# Mutating a nanobody against a Cenarchaeum DUF5615 protein

The surface this nanobody covered was built around one face of a helix, where an aspartate sat among hydrophobic and small polar side chains. A proline-containing loop and a second helical stretch bordered it. The target was a DUF5615 domain-containing protein from an unclassified Cenarchaeum, possibly just one domain of it.

Target sequence: MGTSVLVDAQTKGWGTDNEEQIRQAYTDVKYVGESPNLPSDSSDHVIASYCLDNDCDLLTQDKKAYTPWLDQGVDKVHISIFSRGKQTIYLVQKA

Starting nanobody: DVQLVESGGGLVQPGGSLRLSCAASESLSKIYSLAWYRQGPGEQRELVAVITNTGFTHYADSVKGRFTISRDNAKNMVYLLMSNLRPEDTAVYYCNRLEKSPWGQGTQVTVSS

Modelled complex:
């Protein structure tokens, strides 16, 4: 069970519209560009590093978003579908 | 808890250069990213630069091309090389993990003619 999740900049619209669903699984919901104070143009590696340093999962539309996590030296990264609909939302977690 | 201690601030003239240092109490291999933030008078703290444990970097638009973040894993140090300094760069500079608390004392940079 994760307590914190970060919604990337491209997924923010979905995240704000569906925050109640997210909060069924997470107590702390953060958005790139707002909280944490990460600029909306932050690179994938910076976002991955934030998540790893803060024990924070990632919600994203990019099914390859796990790659920067592996690049940081993490042994296993789990990616799953968090929500299906008009857009597929993936959840990236440290295994 | 990792301690991060900032140093290297001072008074410089516009166009000058200054190198800030951030000393970590533990091995940098345990920290995925380190960042420099700054807070000017009456301003909110803003992200200036980030470096990851694999060397990827990010810079605020206001400092791109002028500032360079780097790390020296052998010395457990992260640096911010500031060039072509402007009065607008005047601030207390902080080194931290991305939005981790607590903050250090910071190091004052003053750019004044």

All structures and binding changes here came from computation, not experiment. Numbering runs sequentially along each chain, without an antibody scheme. Mutations were always in the binder, and each variant was compared with the current lead, initially the starting design.

## Tyrosine in place of Leu98

The binder's Leu98, in CDR3, lay against target Leu38 and Tyr50 and made a backbone hydrogen bond to Asn54. Modeling suggested that tyrosine loosened binding. No reliable pose emerged; the larger ring may not have fitted these surroundings.

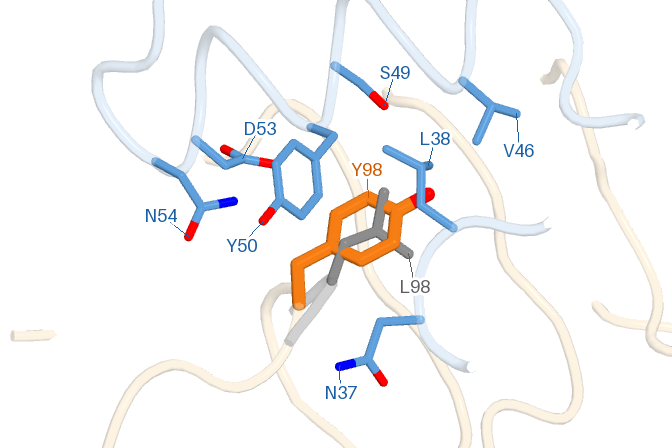
Tyrosine (new, orange) in place of Leu98 (old, gray), with target residues including Leu38 and Tyr50 in blue. These views use one predicted model apiece and draw its polar contacts as dashes; only those that persist from model to model count as bonds in the text.

## Lysine in place of Tyr32

In CDR1, Tyr32 nestled among target Ser49, Leu52, Asp53, Gln72 and Val74, its backbone hydrogen-bonded to Asp53. The predicted consequence of lysine was a large loss. The binder could not be placed confidently, perhaps because a flexible, charged chain replaced a broad ring poorly.

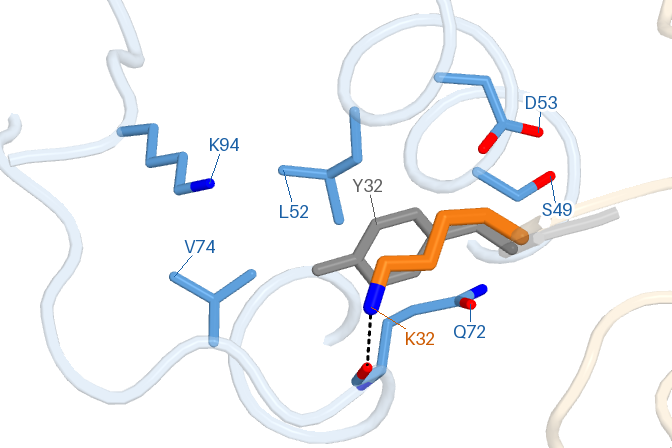
Lysine in place of Tyr32, with target Leu52, Asp53 and Val74.

## Glutamate in place of Phe56

Phe56, in CDR2, rested on target His45. What glutamate did, basically, was leave predicted binding about as it was, so the lead stayed. Glu56 still touched His45, and binder Thr54 gained packing against target Gln72. An aromatic ring seemed dispensable here.

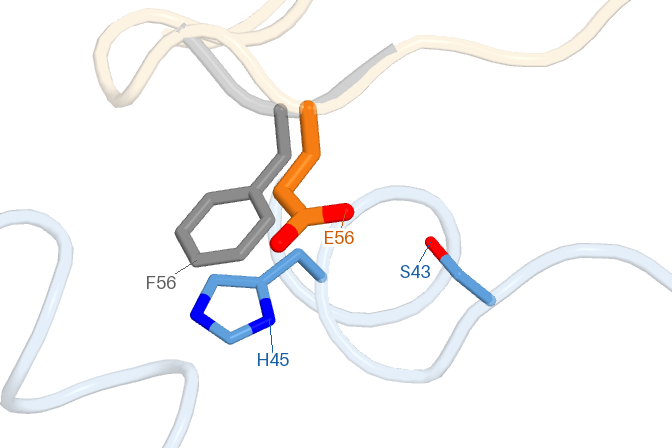
Glutamate in place of Phe56, with target Ser43 and His45.

## Isoleucine in place of Glu99

CDR3's Glu99 touched target Pro36 and Asn37 and hydrogen-bonded to the Asn37 backbone. Once isoleucine was in the sequence, computed affinity was lower. The pose was uncertain, but a hydrocarbon side chain plausibly suited this polar loop less well.

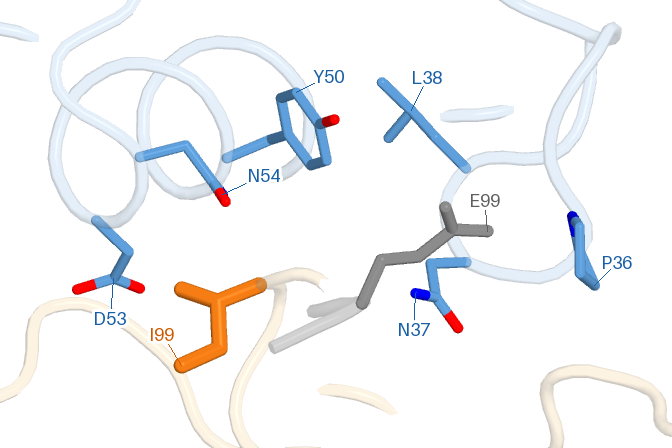
Isoleucine in place of Glu99, with target Pro36 and Asn37.

## Alanine in place of Tyr32

This mutation trimmed the ring spanning target Leu52, Gln72 and Val74 to a methyl group. Should the binder carry alanine, the prediction went, affinity would fall sharply. No dependable complex resulted, probably because most of that packing surface was gone.

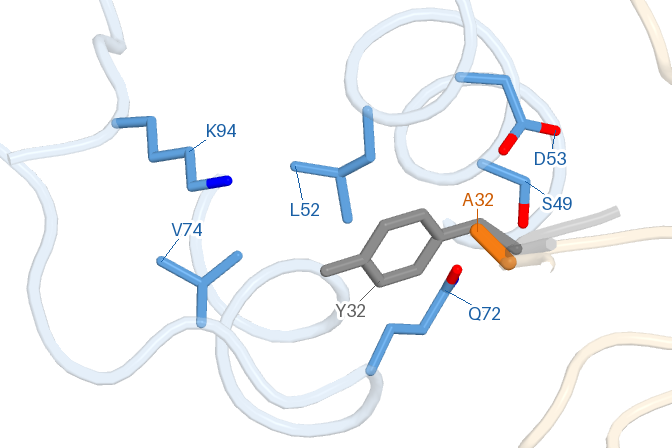
Alanine in place of Tyr32, with target Leu52, Gln72 and Val74.

## Tyrosine in place of Thr54, serine in place of Lys100

The binder's Thr54 hydrogen-bonded to target Gln72, and its Lys100 to the backbone of target Asp53. In the computed comparison, this variant underperformed the current lead. Either bond could have been lost, but without a trustworthy pose the cause stayed open.

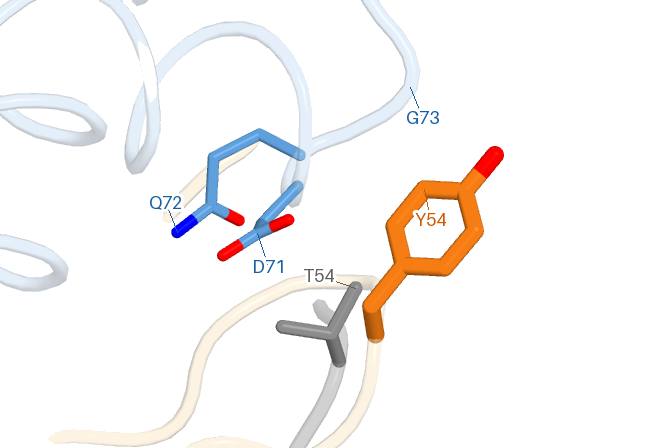
Tyrosine in place of Thr54, with target Asp71, Gln72 and Gly73.

## Proline in place of Tyr32

Besides its ring contacts, Tyr32 offered a backbone hydrogen bond to target Asp53. The model suggested that proline loosened binding greatly. It yielded no convincing placement. Proline lacks both the aromatic ring and a backbone NH, and either absence could have mattered.

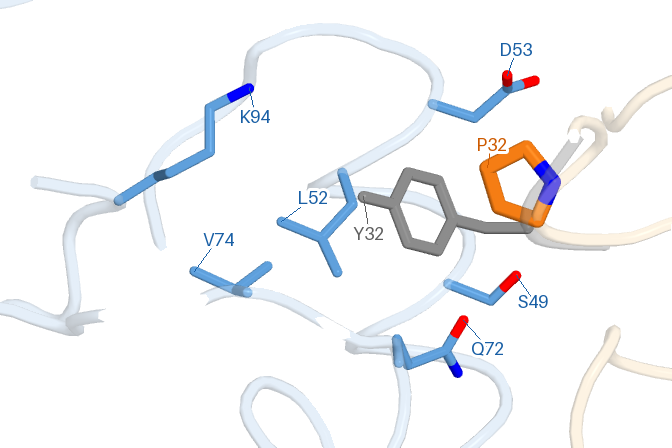
Proline in place of Tyr32, with target Ser49, Leu52 and Asp53.

## Glycine in place of Ser33, glutamate in place of Phe56, tyrosine in place of Leu98

CDR1's Ser33 bonded to target Asp53 through both backbone and side chain. Phe56 touched target His45, and Leu98 touched target Leu38 and Tyr50. The predicted result was a gain, and all three mutations entered the lead.

Gly33 kept the backbone bond and Glu56 its contact. Tyr98 packed against target Ser49 and Tyr50 and hydrogen-bonded to Ser49, while CDR2 added packing on Ser49 and Gln72. Since Tyr98 alone had hurt and Glu56 alone had been neutral, glycine may have made room for the ring, though it was never tested alone.

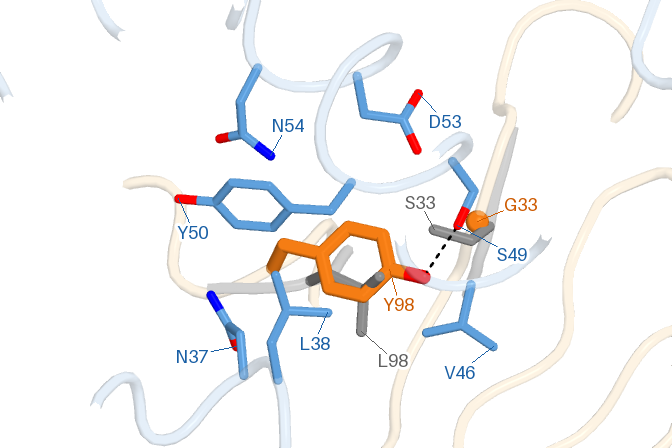
Tyrosine in place of Leu98 and glycine in place of Ser33, with target Ser49, Tyr50 and Asp53.

## Lysine in place of Gly33, aspartate in place of Glu56, tryptophan in place of Tyr98

The outgoing residues contacted target Asp53, His45 and the Ser49–Tyr50 pair, respectively. What the combination did was cut predicted binding severely. No credible pose remained. Crowding from two enlarged side chains was possible, but no single mutation could be blamed.

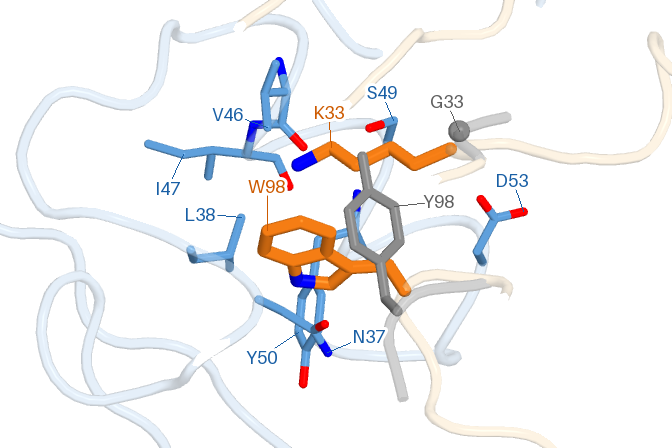
Tryptophan in place of Tyr98 and lysine in place of Gly33, laid onto the earlier design's pose beside target Ser49, Tyr50 and Asp53.

## Serine in place of Ile31, phenylalanine in place of His58

Ile31 in CDR1 only grazed target Asp53, while His58 in CDR2 lay against target Pro39 and Asp41. With both replaced, expected affinity was lower. Ser31 remained peripheral, and Phe58 kept the old contacts and added target Ser42, so the contacts did not explain the decline.

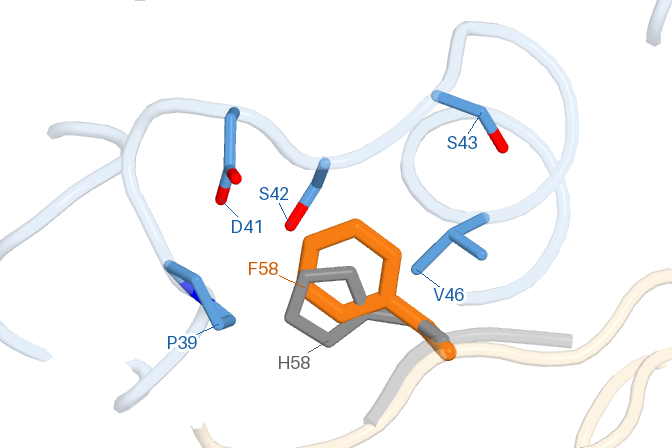
Phenylalanine in place of His58, with target Pro39, Asp41 and Ser42.

## Tyrosine in place of Glu56, leucine in place of Tyr98

Glu56 touched target His45, and Tyr98 hydrogen-bonded to target Ser49. Should the binder carry both replacements, its affinity was predicted to fall. Tyr56 still met His45. Leu98 retained packing and regained the backbone bond to target Asn54, but position 98's bond to Ser49 vanished, as did binder Thr52's packing there. Those losses may have contributed.

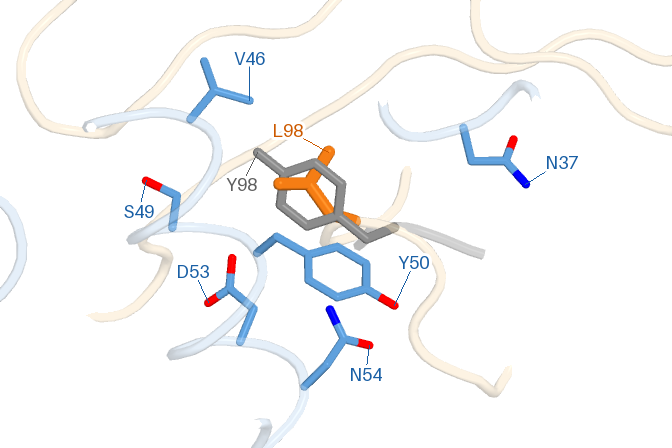
Leucine in place of Tyr98, with target Ser49, Tyr50 and Asn54.

## Methionine in place of Gly33

Gly33 held target Asp53 through its backbone alone. As modeled, the methionine variant trailed the current lead by a wide margin. Its pose was unresolved, consistent with there being little room for a long side chain against the helix.

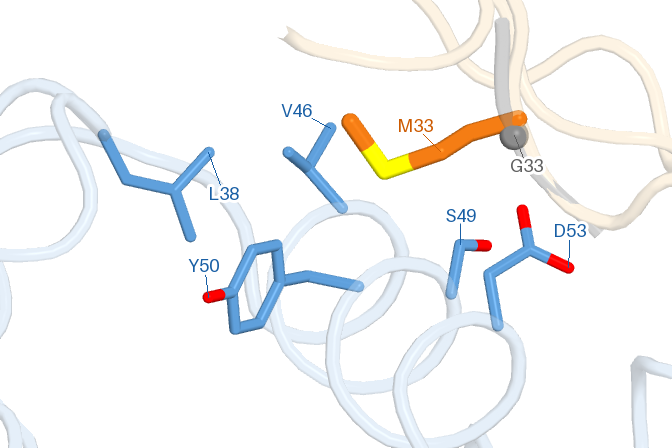
Methionine in place of Gly33, with target Ser49, Tyr50 and Asp53.

## Arginine in place of Asn53, isoleucine in place of Arg97

CDR2's Asn53 packed against target Gln72 and bonded to its backbone, while CDR3's Arg97 formed a salt bridge with target Asp53. The modeled complex suggested tighter binding, and both mutations were carried forward. Arg53 kept the backbone bond, and Ile97 and Lys100 now packed against target Asp53. Packing may have compensated for the salt bridge, but neither mutation earned separate credit.

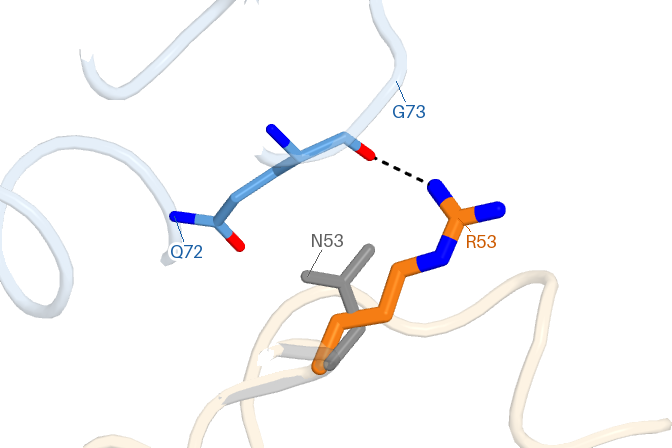
Arginine in place of Asn53, with target Gln72 and Gly73.

## Tryptophan in place of Tyr98

Tyr98 now touched target Leu38, Ser49 and Tyr50, hydrogen-bonding to Ser49. The computed effect of tryptophan was a gain, making this the current lead. Trp98 stretched across target Asn37, Ser49, Tyr50 and Asp53, with a hydrogen bond to Asp53 and a backbone bond to Asn37. The binder's framework Tyr37 and Leu47 also engaged target Asn37. The broader ring apparently bridged loop and helix.

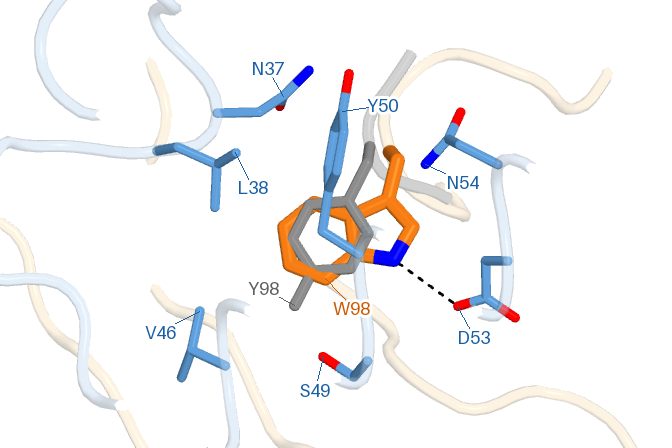
Tryptophan in place of Tyr98, with target Asn37, Ser49, Tyr50 and Asp53.

## Phenylalanine in place of Tyr32, histidine in place of Gly33, lysine in place of Arg53

Tyr32 and Gly33 both bonded to target Asp53, and Arg53 to the target's Gln72 backbone. Together, the mutations drastically reduced predicted binding. No firm pose was found. Bulk at position 33 was a plausible culprit, given the methionine result, leaving phenylalanine's own effect unknown.

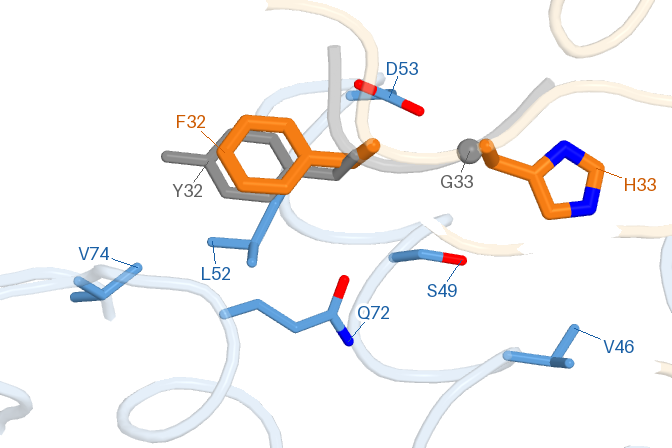
Phenylalanine in place of Tyr32 and histidine in place of Gly33, with target Ser49, Leu52 and Asp53.

## Serine in place of Gly33, arginine in place of Lys100

Both outgoing residues hydrogen-bonded to target Asp53, and Lys100 also touched target Asn54. Once the pair was in, modeled affinity was lower. Ser33 restored its side-chain bond, but Arg100 lacked the Asn54 contact, and Trp98 traded target Ser49 for Leu38. Even serine may have nudged the ring, though arginine could equally have been responsible.

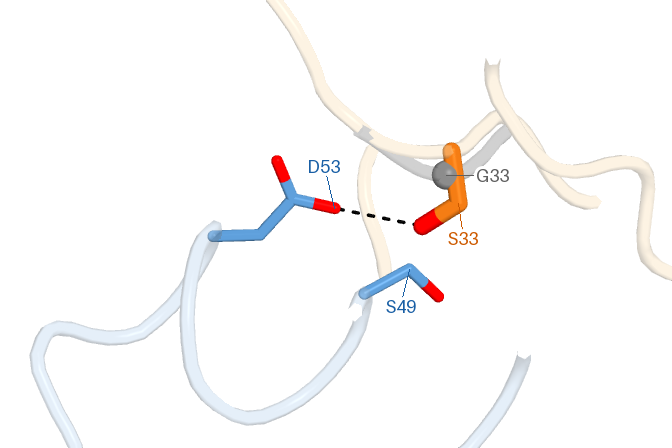
Serine in place of Gly33, with target Ser49 and Asp53.

## Lysine in place of Tyr32, phenylalanine in place of Glu56, leucine in place of Trp98

Tyr32 and Trp98 both packed against target Ser49 and Asp53, and Glu56 against target His45. With all three exchanged, affinity was expected to plunge. The binder had no well-defined placement. Lys32 had been very damaging alone and might have sufficed here.

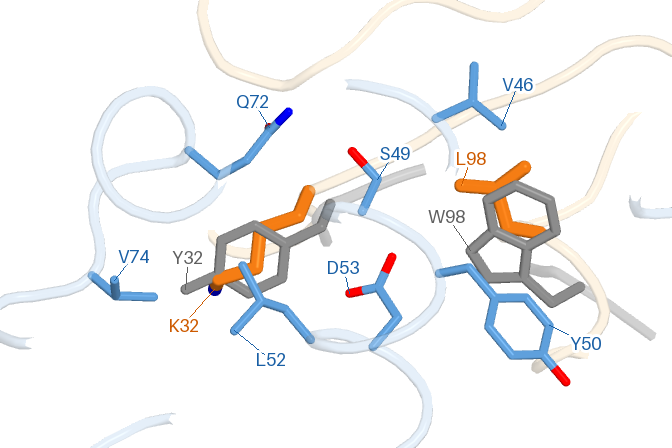
Lysine in place of Tyr32 and leucine in place of Trp98, with target Ser49, Tyr50, Leu52 and Asp53.

## Serine in place of Arg53

The binder's Arg53 reached the backbone of target Gln72. The serine variant underperformed the current lead in prediction. Ser53 still bonded to Gln72, but no longer through the target's backbone. Binder Tyr32 lost target Val74, and the framework lost target Asn37, suggesting a shift across the interface.

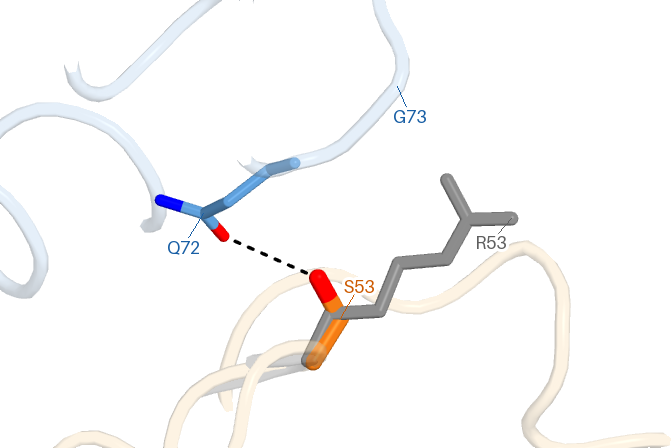
Serine in place of Arg53, with target Gln72 and Gly73.

## Leucine in place of Tyr32

Tyr32 still stretched from target Ser49 to Gln72 and Val74. The model indicated that leucine weakened binding greatly. Leu32 kept target Ser49, Leu52 and Asp53 but missed Gln72 and Val74, and binder Glu99 lost its bond to target Asn37. Hydrophobicity without the ring's reach was apparently insufficient.

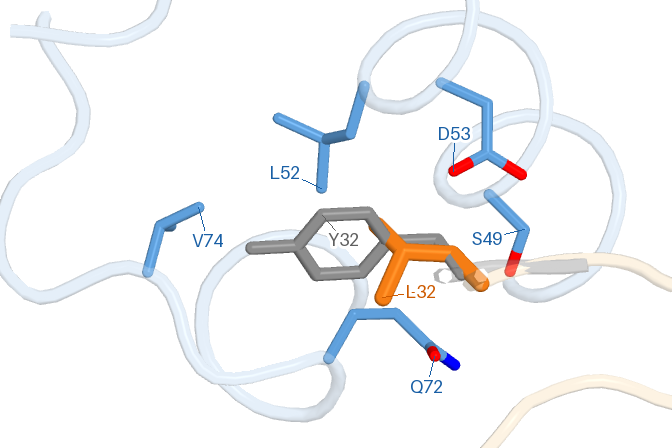
Leucine in place of Tyr32, with target Leu52, Gln72 and Val74.

## What the predictions favored

The best design overall came from tryptophan in place of Tyr98. It carried Gly33, Arg53, Glu56, Ile97 and Trp98, had a confidently modeled interface, and was predicted to bind far better than the start.

Final nanobody: DVQLVESGGGLVQPGGSLRLSCAASESLSKIYGLAWYRQGPGEQRELVAVITRTGETHYADSVKGRFTISRDNAKNMVYLLMSNLRPEDTAVYYCNIWEKSPWGQGTQVTVSS

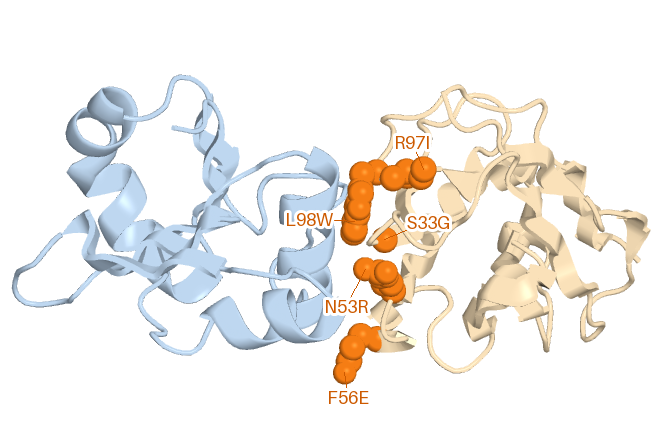
The whole final complex, with the target pale blue, the binder pale orange and side chains differing from the start as orange spheres.

The predictions favored a binder that surrounded target Asp53 with packing and hydrogen bonds, with no need for Arg97's salt bridge. Binder Tyr32 covered the patch from target Ser49 to Val74, and Trp98, accompanied by Gly33, linked the helix to target Asn37. Around them, the preferred arrangement had binder Arg53 reaching the target's Gln72 backbone, polar Glu99 meeting target Asn37, and Ile97 and Lys100 beside target Asp53. Position 56 accepted phenylalanine or glutamate.

The modeling argued against nonaromatic replacements for Tyr32, bulk at position 33 and isoleucine at 99. It also warned against judging position 98 in isolation, since a large ring there was favored only in designs with glycine at 33.